# Designing a nanobody against LolD

LolD is the ATP-binding subunit of a bacterial transporter that releases lipoproteins from the inner membrane. The site considered here is formed by helices and neighbouring loops, and it mixes hydrophobic side chains with charges of both signs.

Target sequence: MAEPVATPTVELSGVRKDYVAGPVVTPVLHGVDLTVGAGEFTALMGPSGSGKSTLLNLIGLLDRPTGGRVRVAGLDTAALDDDAMARTRGRTIGFVFQFHHLLPAFTALENVMIPMMAARGRAAPDMAECGEHLLRQVGLGAVLHRRATQLSGGQQQRVAIARALAMAPRLVLADEPTGNLDTHAADEVFALLREFNRRAGITFLIVTHDPRLADRCDRIVELVDGRIVADGPHRRSGA

Starting nanobody: QVQLQESGGGLVQPGGSLRLSCAASGTSIRFLRMGWYRQAPGKERELVASIFGDGGTNYAESVEGRFTISRDNVKNTLYLQMNSLKPEDTAMYYCRDMLFGSWGQGTQVTVSS

Folding the sequences together gives this model.
């Protein structure tokens, strides 16, 4: 069920990003405009070097733009100091990366609890209870206490999905979430992302170069050389 | 296992107010996206208000400005304050844990003069 009415989850207005290394300036984003509504399930596509990762970092509050305006969940990031940026990132945004970044010494359950513990400063029984429910929802109820290194790649990615959902975020940013998985595991992971989008109304922005994954999203945004060149519902003719 | 119990429904005149409560057990609502849904006779359930883990709220256009969703993380209870009630607000109201998908049993709100 789609969100009835909401402030856009992501609003980019004329967003520019340059990287400066000594005398060298490397412009990457060239005035990007983009609005992602609440509850969307949207693909961001583009070739290597298009600026997808840079754009994802700006939306994810991991970096600041050189110019233009970034708003996430109604908050203009220019109004946020670094502490407020970090708090907003931790409470509002979930991340799923191609290479999951699970802590190898931690169990599946402990990895899912990390965002909750970071926000509260300590572990608590309600965190473990919520983490267990999340892991069951991603099909990992039998492996709660296994270390991350004892899990398959597909299982590790499911733990990462559960971790991304731990704070009930408004936005999940998924960077090539199935790119390191075989076809069957990739299909299962993608289905989990879609299920949480439908059930919880969480906004998903999925960065991928795979058109088959993009076809399973409701909207496709194409970025080439730091500019959006196409944006709209995916055409299914000849898919 | 999440269990949800709604209360506070009833019969009210147009322009009146009601406050619905949803007591949760089996998990902490602070880590959930919680929502209030309603279902009028012959219609699909619709989301009328939701609250995210960070405390942010969303409202259906038909109730914005009149309804307020809130939660008490200590009591593990979700609320819906409904003001300026109209006959079209008549419905069974359901609390939902939107993350795990659990539903409450519902509480009837009837707005009639």
């Amino acid at each position: 069920m789609a969100e009835p009415v909401a402030t856009p989850t992501v609003e980019l207005s004329g967003v520019r990003k340059d990287y400066v290394a000594g005398p060298v300036v490397t412009p990457v984003l060239h005035g990007v405009d983009l609005t992602v509504g609440a509850g969307e399930f949207t693909a961001l596509m583009g070739p290597s070097g298009s600026g997808k990762s840079t754009l994802l970092n700006l939306i994810g509050l991991l970096d600041r733009p050189t110019g233009g305006r970034v708003r996430v969940a109604g908050l203009d990031t220019a109004a946020l100091d670094d502490d407020a940026m970090a708090r907003t990132r931790g409470r509002t945004i979930g991340f799923v990366f191609q290479f999951h970044h699970l802590l190898p010494a931690f169990t599946a359950l402990e990895n899912v609890m990390i965002p909750m513990m970071a926000a509260r400063g300590r572990a608590a029984p309600d965190m473990a209870e919520c983490g267990e429910h999340l892991l069951r929802q991603v099909g990992l109820g039998a492996v709660l206490h296994r270390r991350a290194t004892q899990l398959s790649g597909g299982q590790q990615q499911r733990v990462a999905i559960a971790r991304a959902l731990a704070m009930a975020p408004r936005l999940v940013l998924a960077d090539e979430p199935t790119g390191n998985l075989d076809t069957h595991a990739a299909d299962e992971v993608f289905a989990l992302l879609r299920e949480f989008n439908r059930r919880a109304g969480i906004t998903f922005l999925i960065v991928t170069h795979d058109p088959r994954l993009a076809d399973r999203c409701d909207r496709i945004v194409e970025l080439v050389d730091g500019r959006i060149v196409a944006d709209g519902p995916h055409r299914r003719s000849g898919a | 296992q999440v269990q949800l119990q709604e209360s506070g429904g009833g019969l009210v005149q147009p322009g009146g107010s009601l406050r619905l409560s949803c007591a949760a057990s089996g998990t902490s609502i602070r880590f959930l996206r919680m929502g209030w849904y309603r279902q009028a006779p012959g219609k699909e359930r619709e989301l009328v208000a939701s609250i995210f883990g960070d405390g942010g709220t969303n409202y259906a256009e038909s109730v914005e400005g009149r309804f307020t969703i809130s939660r008490d993380n200590v009591k593990n209870t979700l609320y819906l304050q409904m003001n300026s009630l109209k006959p079209e607000d008549t419905a069974m109201y359901y609390c939902r844990d939107m993350l795990f998908g659990s539903w409450g049993q519902g509480t009837q709100v009837t707005v009639s003069s």

All structures and binding outcomes below come from computation, and none has been measured. Residues are numbered sequentially along each chain rather than by an antibody scheme, and the nanobody's three binding loops are CDR1, CDR2 and CDR3. Every change is made in the nanobody. Each mutant is built on and compared with the template, the best design so far, which stays in place unless a mutant improves on it.

Mutant 1. Methionine 98, in CDR3, is changed to leucine. The methionine only grazes the target's Arg199 and Ala200. Predicted binding is weaker. Leu98 packs against Ala200, and the nanobody's Phe52 gains contact with target Pro169, so the contacts do not explain the loss.

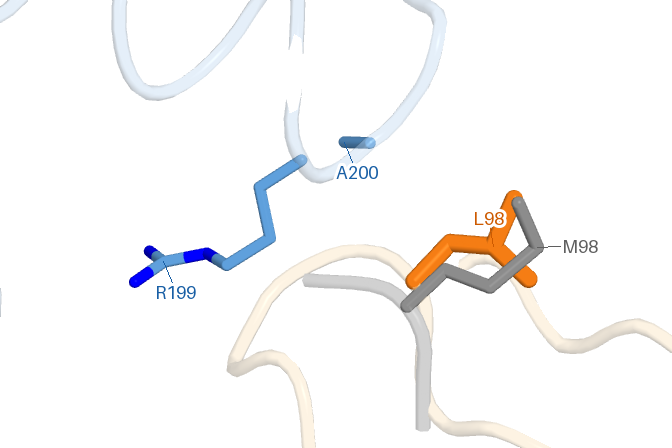
Methionine 98 to leucine near Arg199 and Ala200, with the old side chain gray, the new one orange and target residues blue. Dashes in these pictures mark polar contacts in a single prediction; the description keeps to bonds found in a majority of the models.

Mutant 2. Phenylalanine 31 in CDR1 is changed to leucine, and leucine 99 in CDR3 to alanine. Phe31 lies against the target's Met116, Asp126, Met127, Cys130 and Met167. Leu99 packs on target Leu134 and Phe196, and its backbone hydrogen-bonds to Arg199. The pair is predicted to be very harmful, and no reliable binding arrangement emerges. Both changes shrink side chains on hydrophobic patches, probably leaving gaps, but their effects cannot be separated.

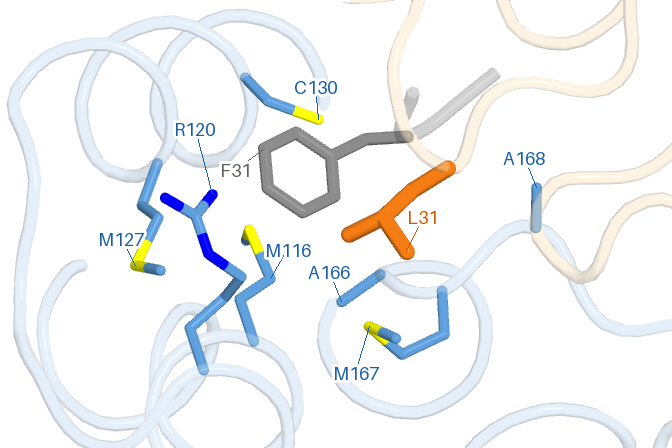
Phenylalanine 31 to leucine, laid onto the template's pose near Met116, Met127, Cys130 and Met167.

Mutant 3. Glycine 53 in CDR2, which makes a backbone-to-backbone hydrogen bond with target Ala168, is changed to phenylalanine. Predicted binding is much weaker, and the nanobody's placement becomes uncertain. Where two backbones approach this closely there may be no room for a ring, or the loop may need a bend that glycine adopts most easily.

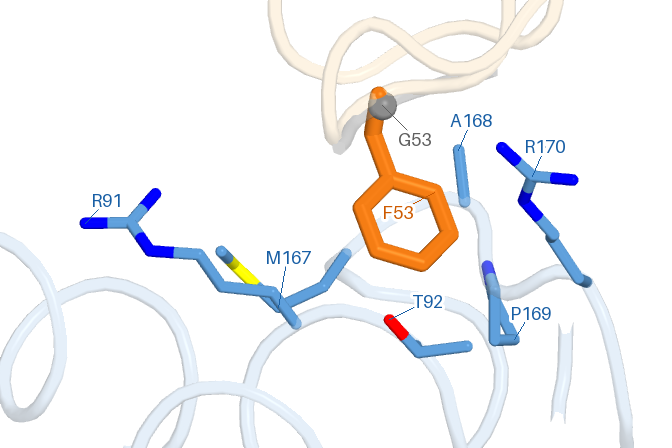
Glycine 53 to phenylalanine, laid onto the template's pose near Arg91, Ala168 and Arg170.

Mutant 4. Glycine 26 in CDR1 is changed to alanine, and tyrosine 59 in CDR2 to glutamine. Gly26 brushes the target's Glu129 and His133, and Tyr59 its Pro4 and Val5. Together the changes are predicted to be harmful. Ala26 keeps only the faint contact with Glu129, while Gln59 touches the same residues as the tyrosine. Either change could be responsible.

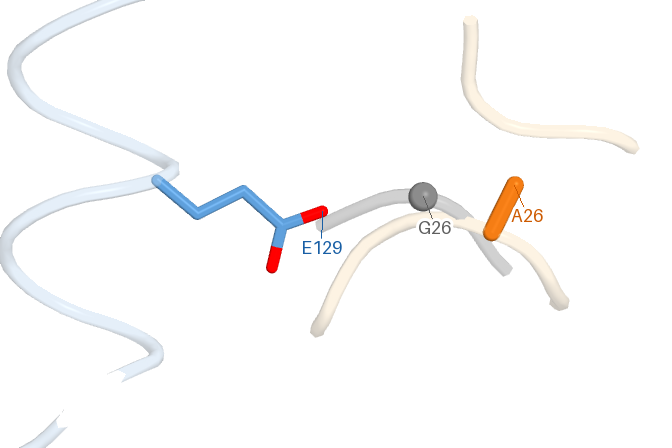
Glycine 26 to alanine beside Glu129.

Mutant 5. Leucine 32 in CDR1, in marginal contact with target Ala168, is changed to glutamate. Predicted binding is far weaker, with no dependable model of the complex. The leucine may support its own loop, or the new charge may be poorly tolerated so near a nonpolar surface.

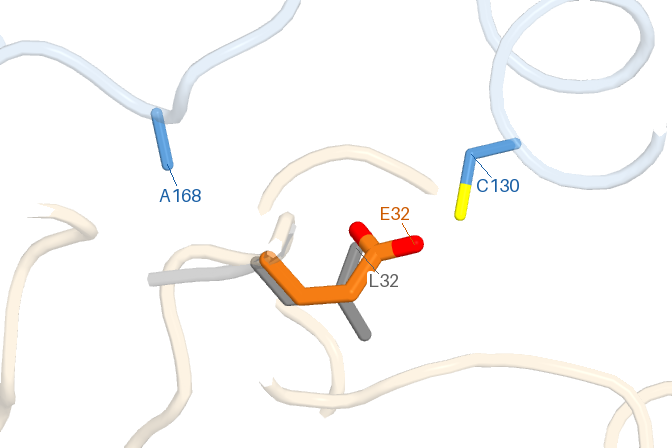
Leucine 32 to glutamate near Cys130 and Ala168.

Mutant 6. Glycine 53 is changed to isoleucine, and phenylalanine 100 in CDR3 to tryptophan. Gly53 bonds to the backbone of target Ala168, and Phe100 rests on the helix carrying His133, Leu134 and Gln137. The combination is predicted to be very harmful, and the nanobody finds no convincing position. Crowding at position 53 would agree with mutant 3, although the larger ring at position 100 may also contribute.

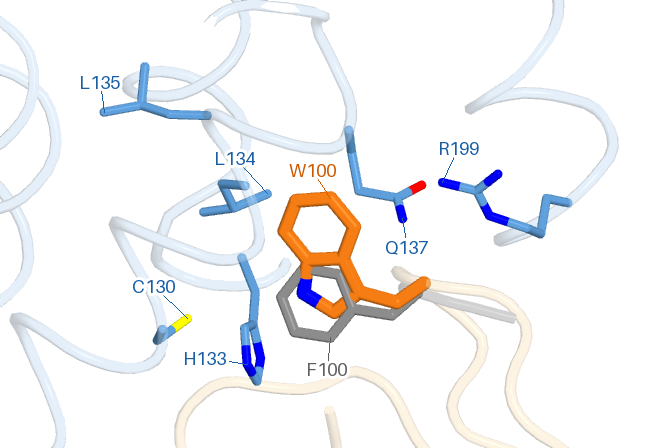
Phenylalanine 100 to tryptophan, laid onto the template's pose near His133, Leu134 and Gln137.

Mutant 7. Glycine 26, lightly touching the target's Glu129 and His133, is changed to serine. Predicted binding is weaker. Like alanine, serine keeps a faint contact with Glu129 and loses His133, while the nanobody's Phe52 picks up target Pro169. This single change suggests that even a small side chain disturbs the approach of CDR1 to the helix.

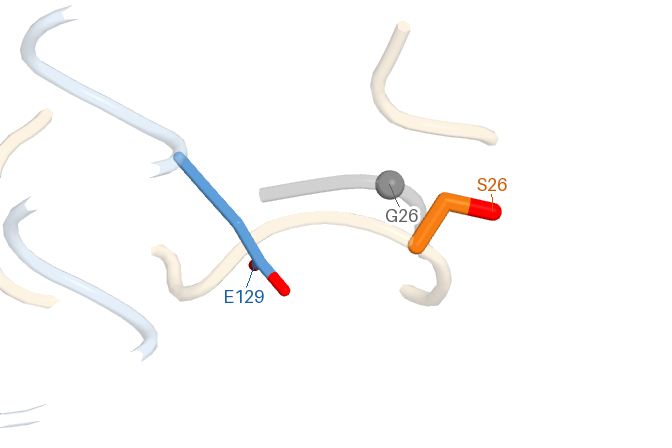
Glycine 26 to serine beside Glu129.

Mutant 8. Phenylalanine 52 in CDR2 is changed to tyrosine, and phenylalanine 100 to glutamine. Phe52 packs on target Arg170, and Phe100 on His133, Leu134 and Gln137. The pair is predicted to be harmful, and the modelled arrangement is unreliable. Both changes add polarity, and glutamine would be a poor partner for Leu134, but neither can be singled out.

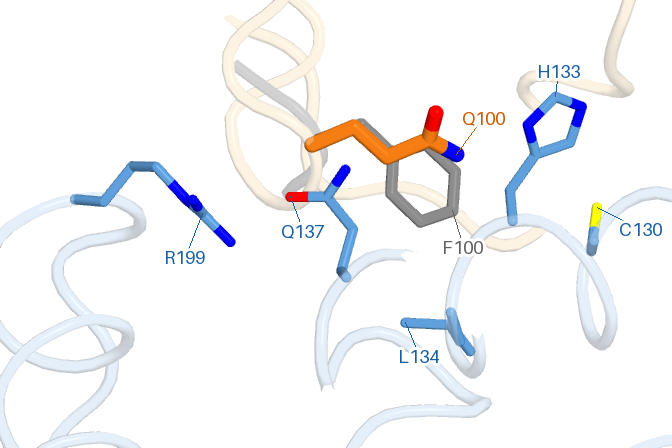
Phenylalanine 100 to glutamine near His133, Leu134 and Gln137.

Mutant 9. Phenylalanine 100, lying on the target's His133, Leu134 and Gln137, is changed to leucine. This is predicted to be helpful, and the mutant becomes the template. Leu100 keeps these contacts and adds a hydrogen bond from its backbone to Gln137. Target His133 also gains packing from the nanobody's Val2 and a hydrogen bond with the Gly26 backbone. A smaller side chain that is still hydrophobic seems to let the nanobody settle closer to the helix.

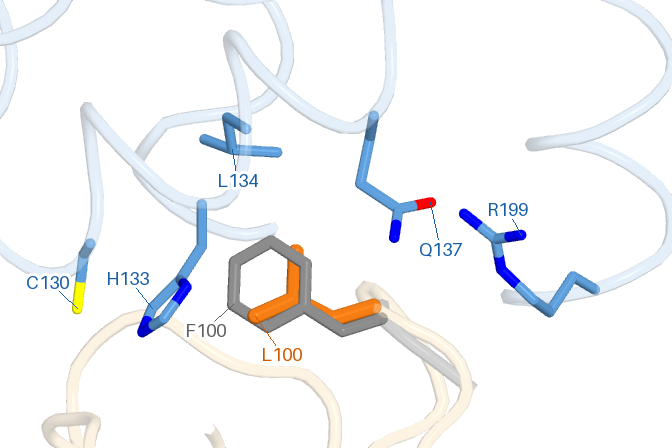
Phenylalanine 100 to leucine near His133, Leu134 and Gln137.

Mutant 10. Arginine 30 in CDR1 is changed to glutamine, and phenylalanine 52 to tryptophan. In the template, Arg30 forms a salt bridge with target Asp126 but also presses against the like-charged Arg120. Phe52 packs on target Arg170. Predicted binding is much stronger, and both changes join Leu100 in the new template.

Gln30 gives up the salt bridge and hydrogen-bonds to Arg120, while Trp52 spreads across the target's Pro169, Arg170 and Ile202. Relief of repulsion and broader packing are both plausible causes, and their shares are unknown. The gain comes even though the nanobody's Phe31 loses contact with Asp126, its Arg33 loses a hydrogen bond to Gly201, and its Arg71 now lies near target Arg91.

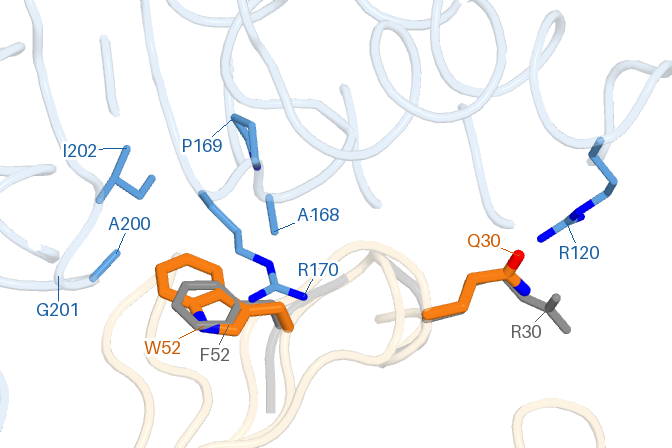
Phenylalanine 52 to tryptophan and arginine 30 to glutamine, with Arg120, Pro169, Arg170 and Ile202.

Mutant 11. Threonine 27 in CDR1 is changed to histidine, and aspartate 54 in CDR2 to glycine. Thr27 skims the target's Glu129, Cys130 and His133. Asp54 packs on target Arg91, hydrogen-bonds to Thr92 and forms a salt bridge with Arg170. The pair is predicted to be harmless, with binding about the same, and is not carried forward.

His27 packs on Cys130 and His133 and hydrogen-bonds to the latter, whereas Gly54 only grazes Arg91. The nanobody's Val2 and Ser28 lose packing, and its Arg71 is no longer close to Arg91. Gains and losses may cancel, or the contacts of Asp54 may be worth less than they appear.

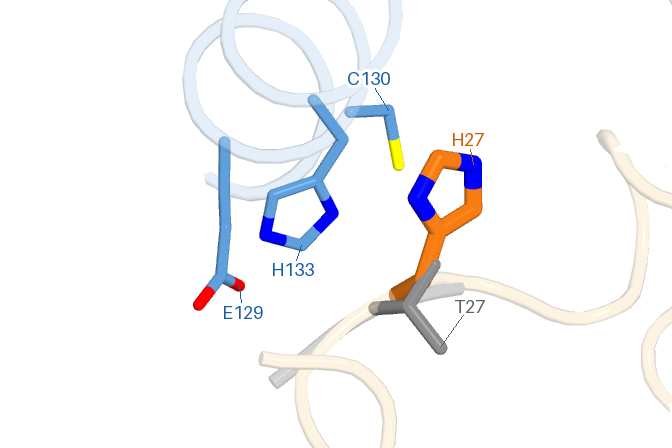
Threonine 27 to histidine near Glu129, Cys130 and His133.

Mutant 12. Serine 28 in CDR1 is changed to asparagine, and glycine 56 in CDR2 to proline. Ser28 packs on and hydrogen-bonds to target Asp126, and Gly56 has slight contact with Arg170. Predicted binding is far weaker. Asn28 keeps the serine's interactions, Pro56 packs on Arg170 and Trp52 reaches target Ala168, but Leu100 loses its packing on Gln137. These contacts hardly explain so large a loss. Proline may strain CDR2, though it is not tested alone.

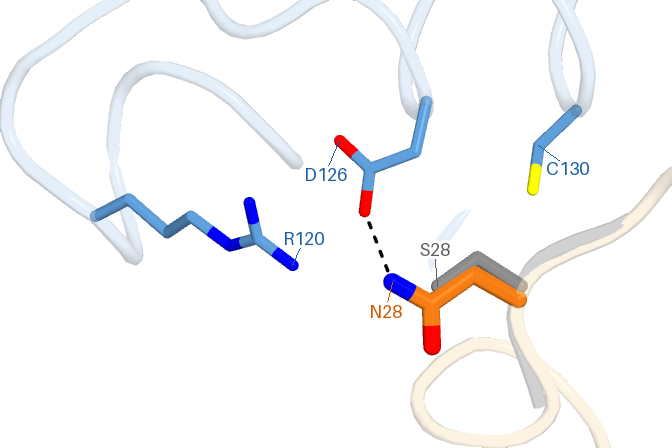
Serine 28 to asparagine near Arg120, Asp126 and Cys130.

Mutant 13. Arginine 96, at the base of CDR3 and only just touching target Arg199, is changed to aspartate. The change is predicted to be very harmful. Despite its opposite charge, Asp96 makes no lasting contact with Arg199 or any other target residue, and Leu100 no longer packs on Gln137. The arginine may help hold CDR3 in shape.

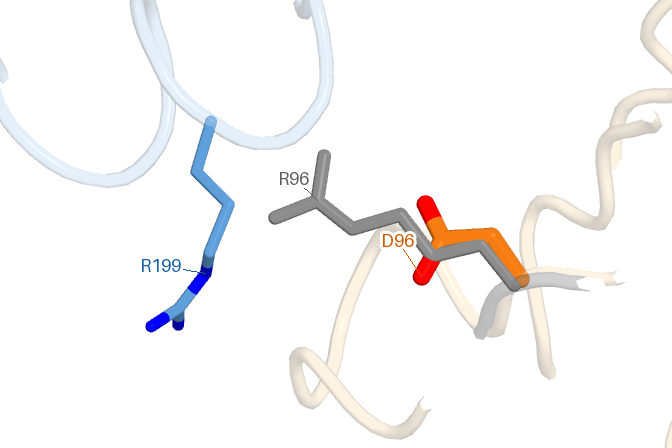
Arginine 96 to aspartate near Arg199.

Mutant 14. Arginine 33 in CDR1 is changed to isoleucine. The arginine forms a salt bridge with target Glu3 and hydrogen-bonds to the backbone of Ala200. Predicted binding is much weaker. Ile33 packs on the target's Ala168 and Ile202, and Gly53 regains a backbone bond to Ala168. However, both arginine interactions vanish, as do the hydrogen bonds from Ser28 to Asp126 and from Leu100 to Gln137. Hydrophobic packing apparently cannot replace this long polar link.

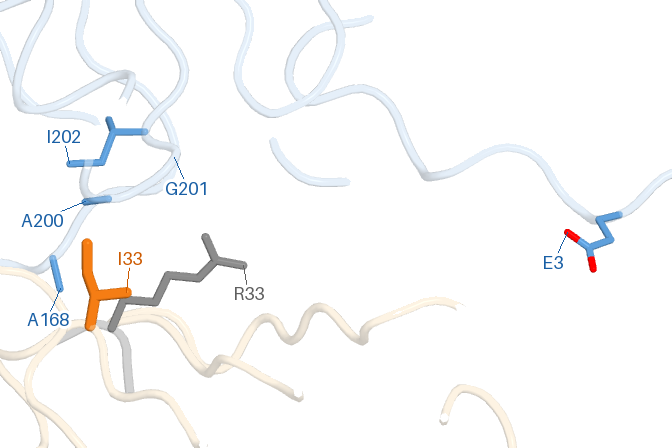
Arginine 33 to isoleucine near Glu3, Ala168, Ala200 and Ile202.

Mutant 15. Threonine 27 is changed to asparagine, and methionine 98 to tryptophan. Thr27 lightly touches the target's Glu129, Cys130 and His133, and Met98 its Arg199 and Ala200. The pair is predicted to be very harmful, leaving no trustworthy model of the complex. A rigid tryptophan may not fit where a flexible methionine does, but Asn27 could share the blame.

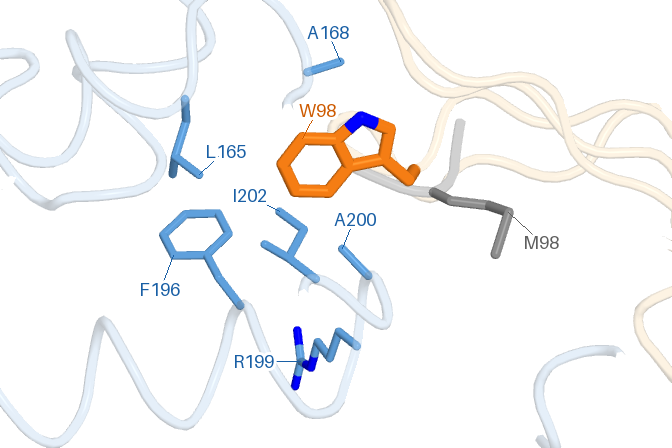
Methionine 98 to tryptophan near Phe196, Arg199 and Ala200.

Mutant 16. Glycine 26 is changed to arginine, and serine 28 to glutamate. In the template, the Gly26 backbone hydrogen-bonds to target His133, and Ser28 to Asp126. Predicted binding is weaker. Arg26 packs on Glu129 but loses the bond to His133. Glu28 forms a salt bridge with target Arg120, packs on Asp126 and Cys130, and bonds to the Met127 backbone. It also places a negative charge beside Asp126, and Gln30 loses its bond to Arg120. These costs, from either change, seem to outweigh the new contacts.

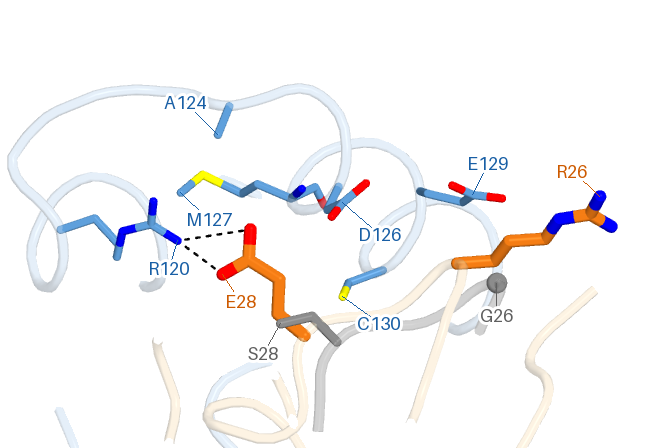
Serine 28 to glutamate and glycine 26 to arginine, with Arg120, Asp126, Met127 and Glu129.

Mutant 17. Arginine 33 is changed to asparagine, and methionine 98 to glutamate. Arg33 links to the target's Glu3 and Ala200, while Met98 grazes Arg199 and Ala200. Predicted binding is far weaker, and the nanobody cannot be placed with confidence. Asparagine lacks the reach and charge of arginine, which fits mutant 14, although Glu98 may add to the loss.

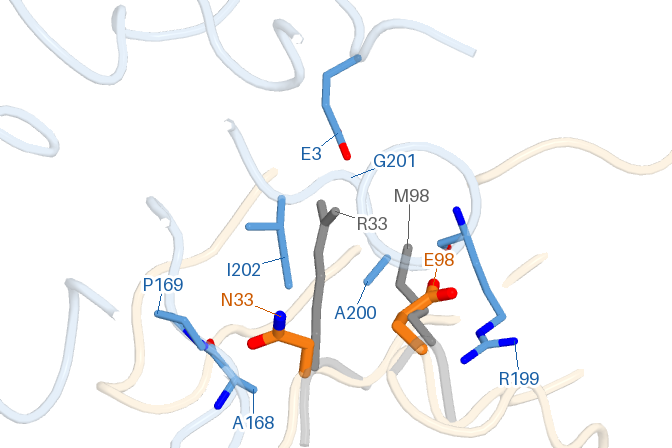
Arginine 33 to asparagine and methionine 98 to glutamate, laid onto the template's pose near Glu3, Arg199 and Ala200.

The best design overall is mutant 10, which carries arginine 30 to glutamine, phenylalanine 52 to tryptophan and phenylalanine 100 to leucine. Its interface is modelled with confidence, and its predicted binding is much stronger than that of the starting nanobody.

Final nanobody: QVQLQESGGGLVQPGGSLRLSCAASGTSIQFLRMGWYRQAPGKERELVASIWGDGGTNYAESVEGRFTISRDNVKNTLYLQMNSLKPEDTAMYYCRDMLLGSWGQGTQVTVSS

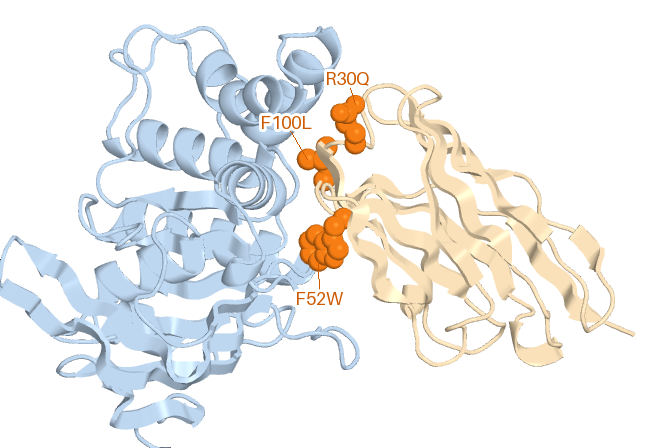
The final complex, with LolD pale blue, the nanobody pale orange and the side chains that differ from the start as orange spheres.

On this site, the predictions favor hydrophobic side chains sized to their patches. The nanobody's Phe31 covers target Met116, Met127, Cys130 and Met167, and its Leu99 covers Leu134, Ala168 and Phe196. At position 100, leucine suits the helix around His133 better than phenylalanine. Tryptophan at position 52, across Pro169, Arg170 and Ile202, is favored together with a neutral glutamine at position 30 facing Arg120.

Among the polar contacts, the clearest preference is for Arg33, which reaches target Glu3 and the Ala200 backbone. Ser28 bonds to Asp126 and Asp54 to Thr92 and Arg170, though neither is tested alone.

The predictions also favor keeping Gly26 and Gly53, along with Leu32, Arg96 and Met98, even though these three have little contact with the target. They argue against shrinking Phe31 and Leu99 together, and suggest caution with charges near Arg120 and Asp126, where a side chain attracted to one can be repelled by the other.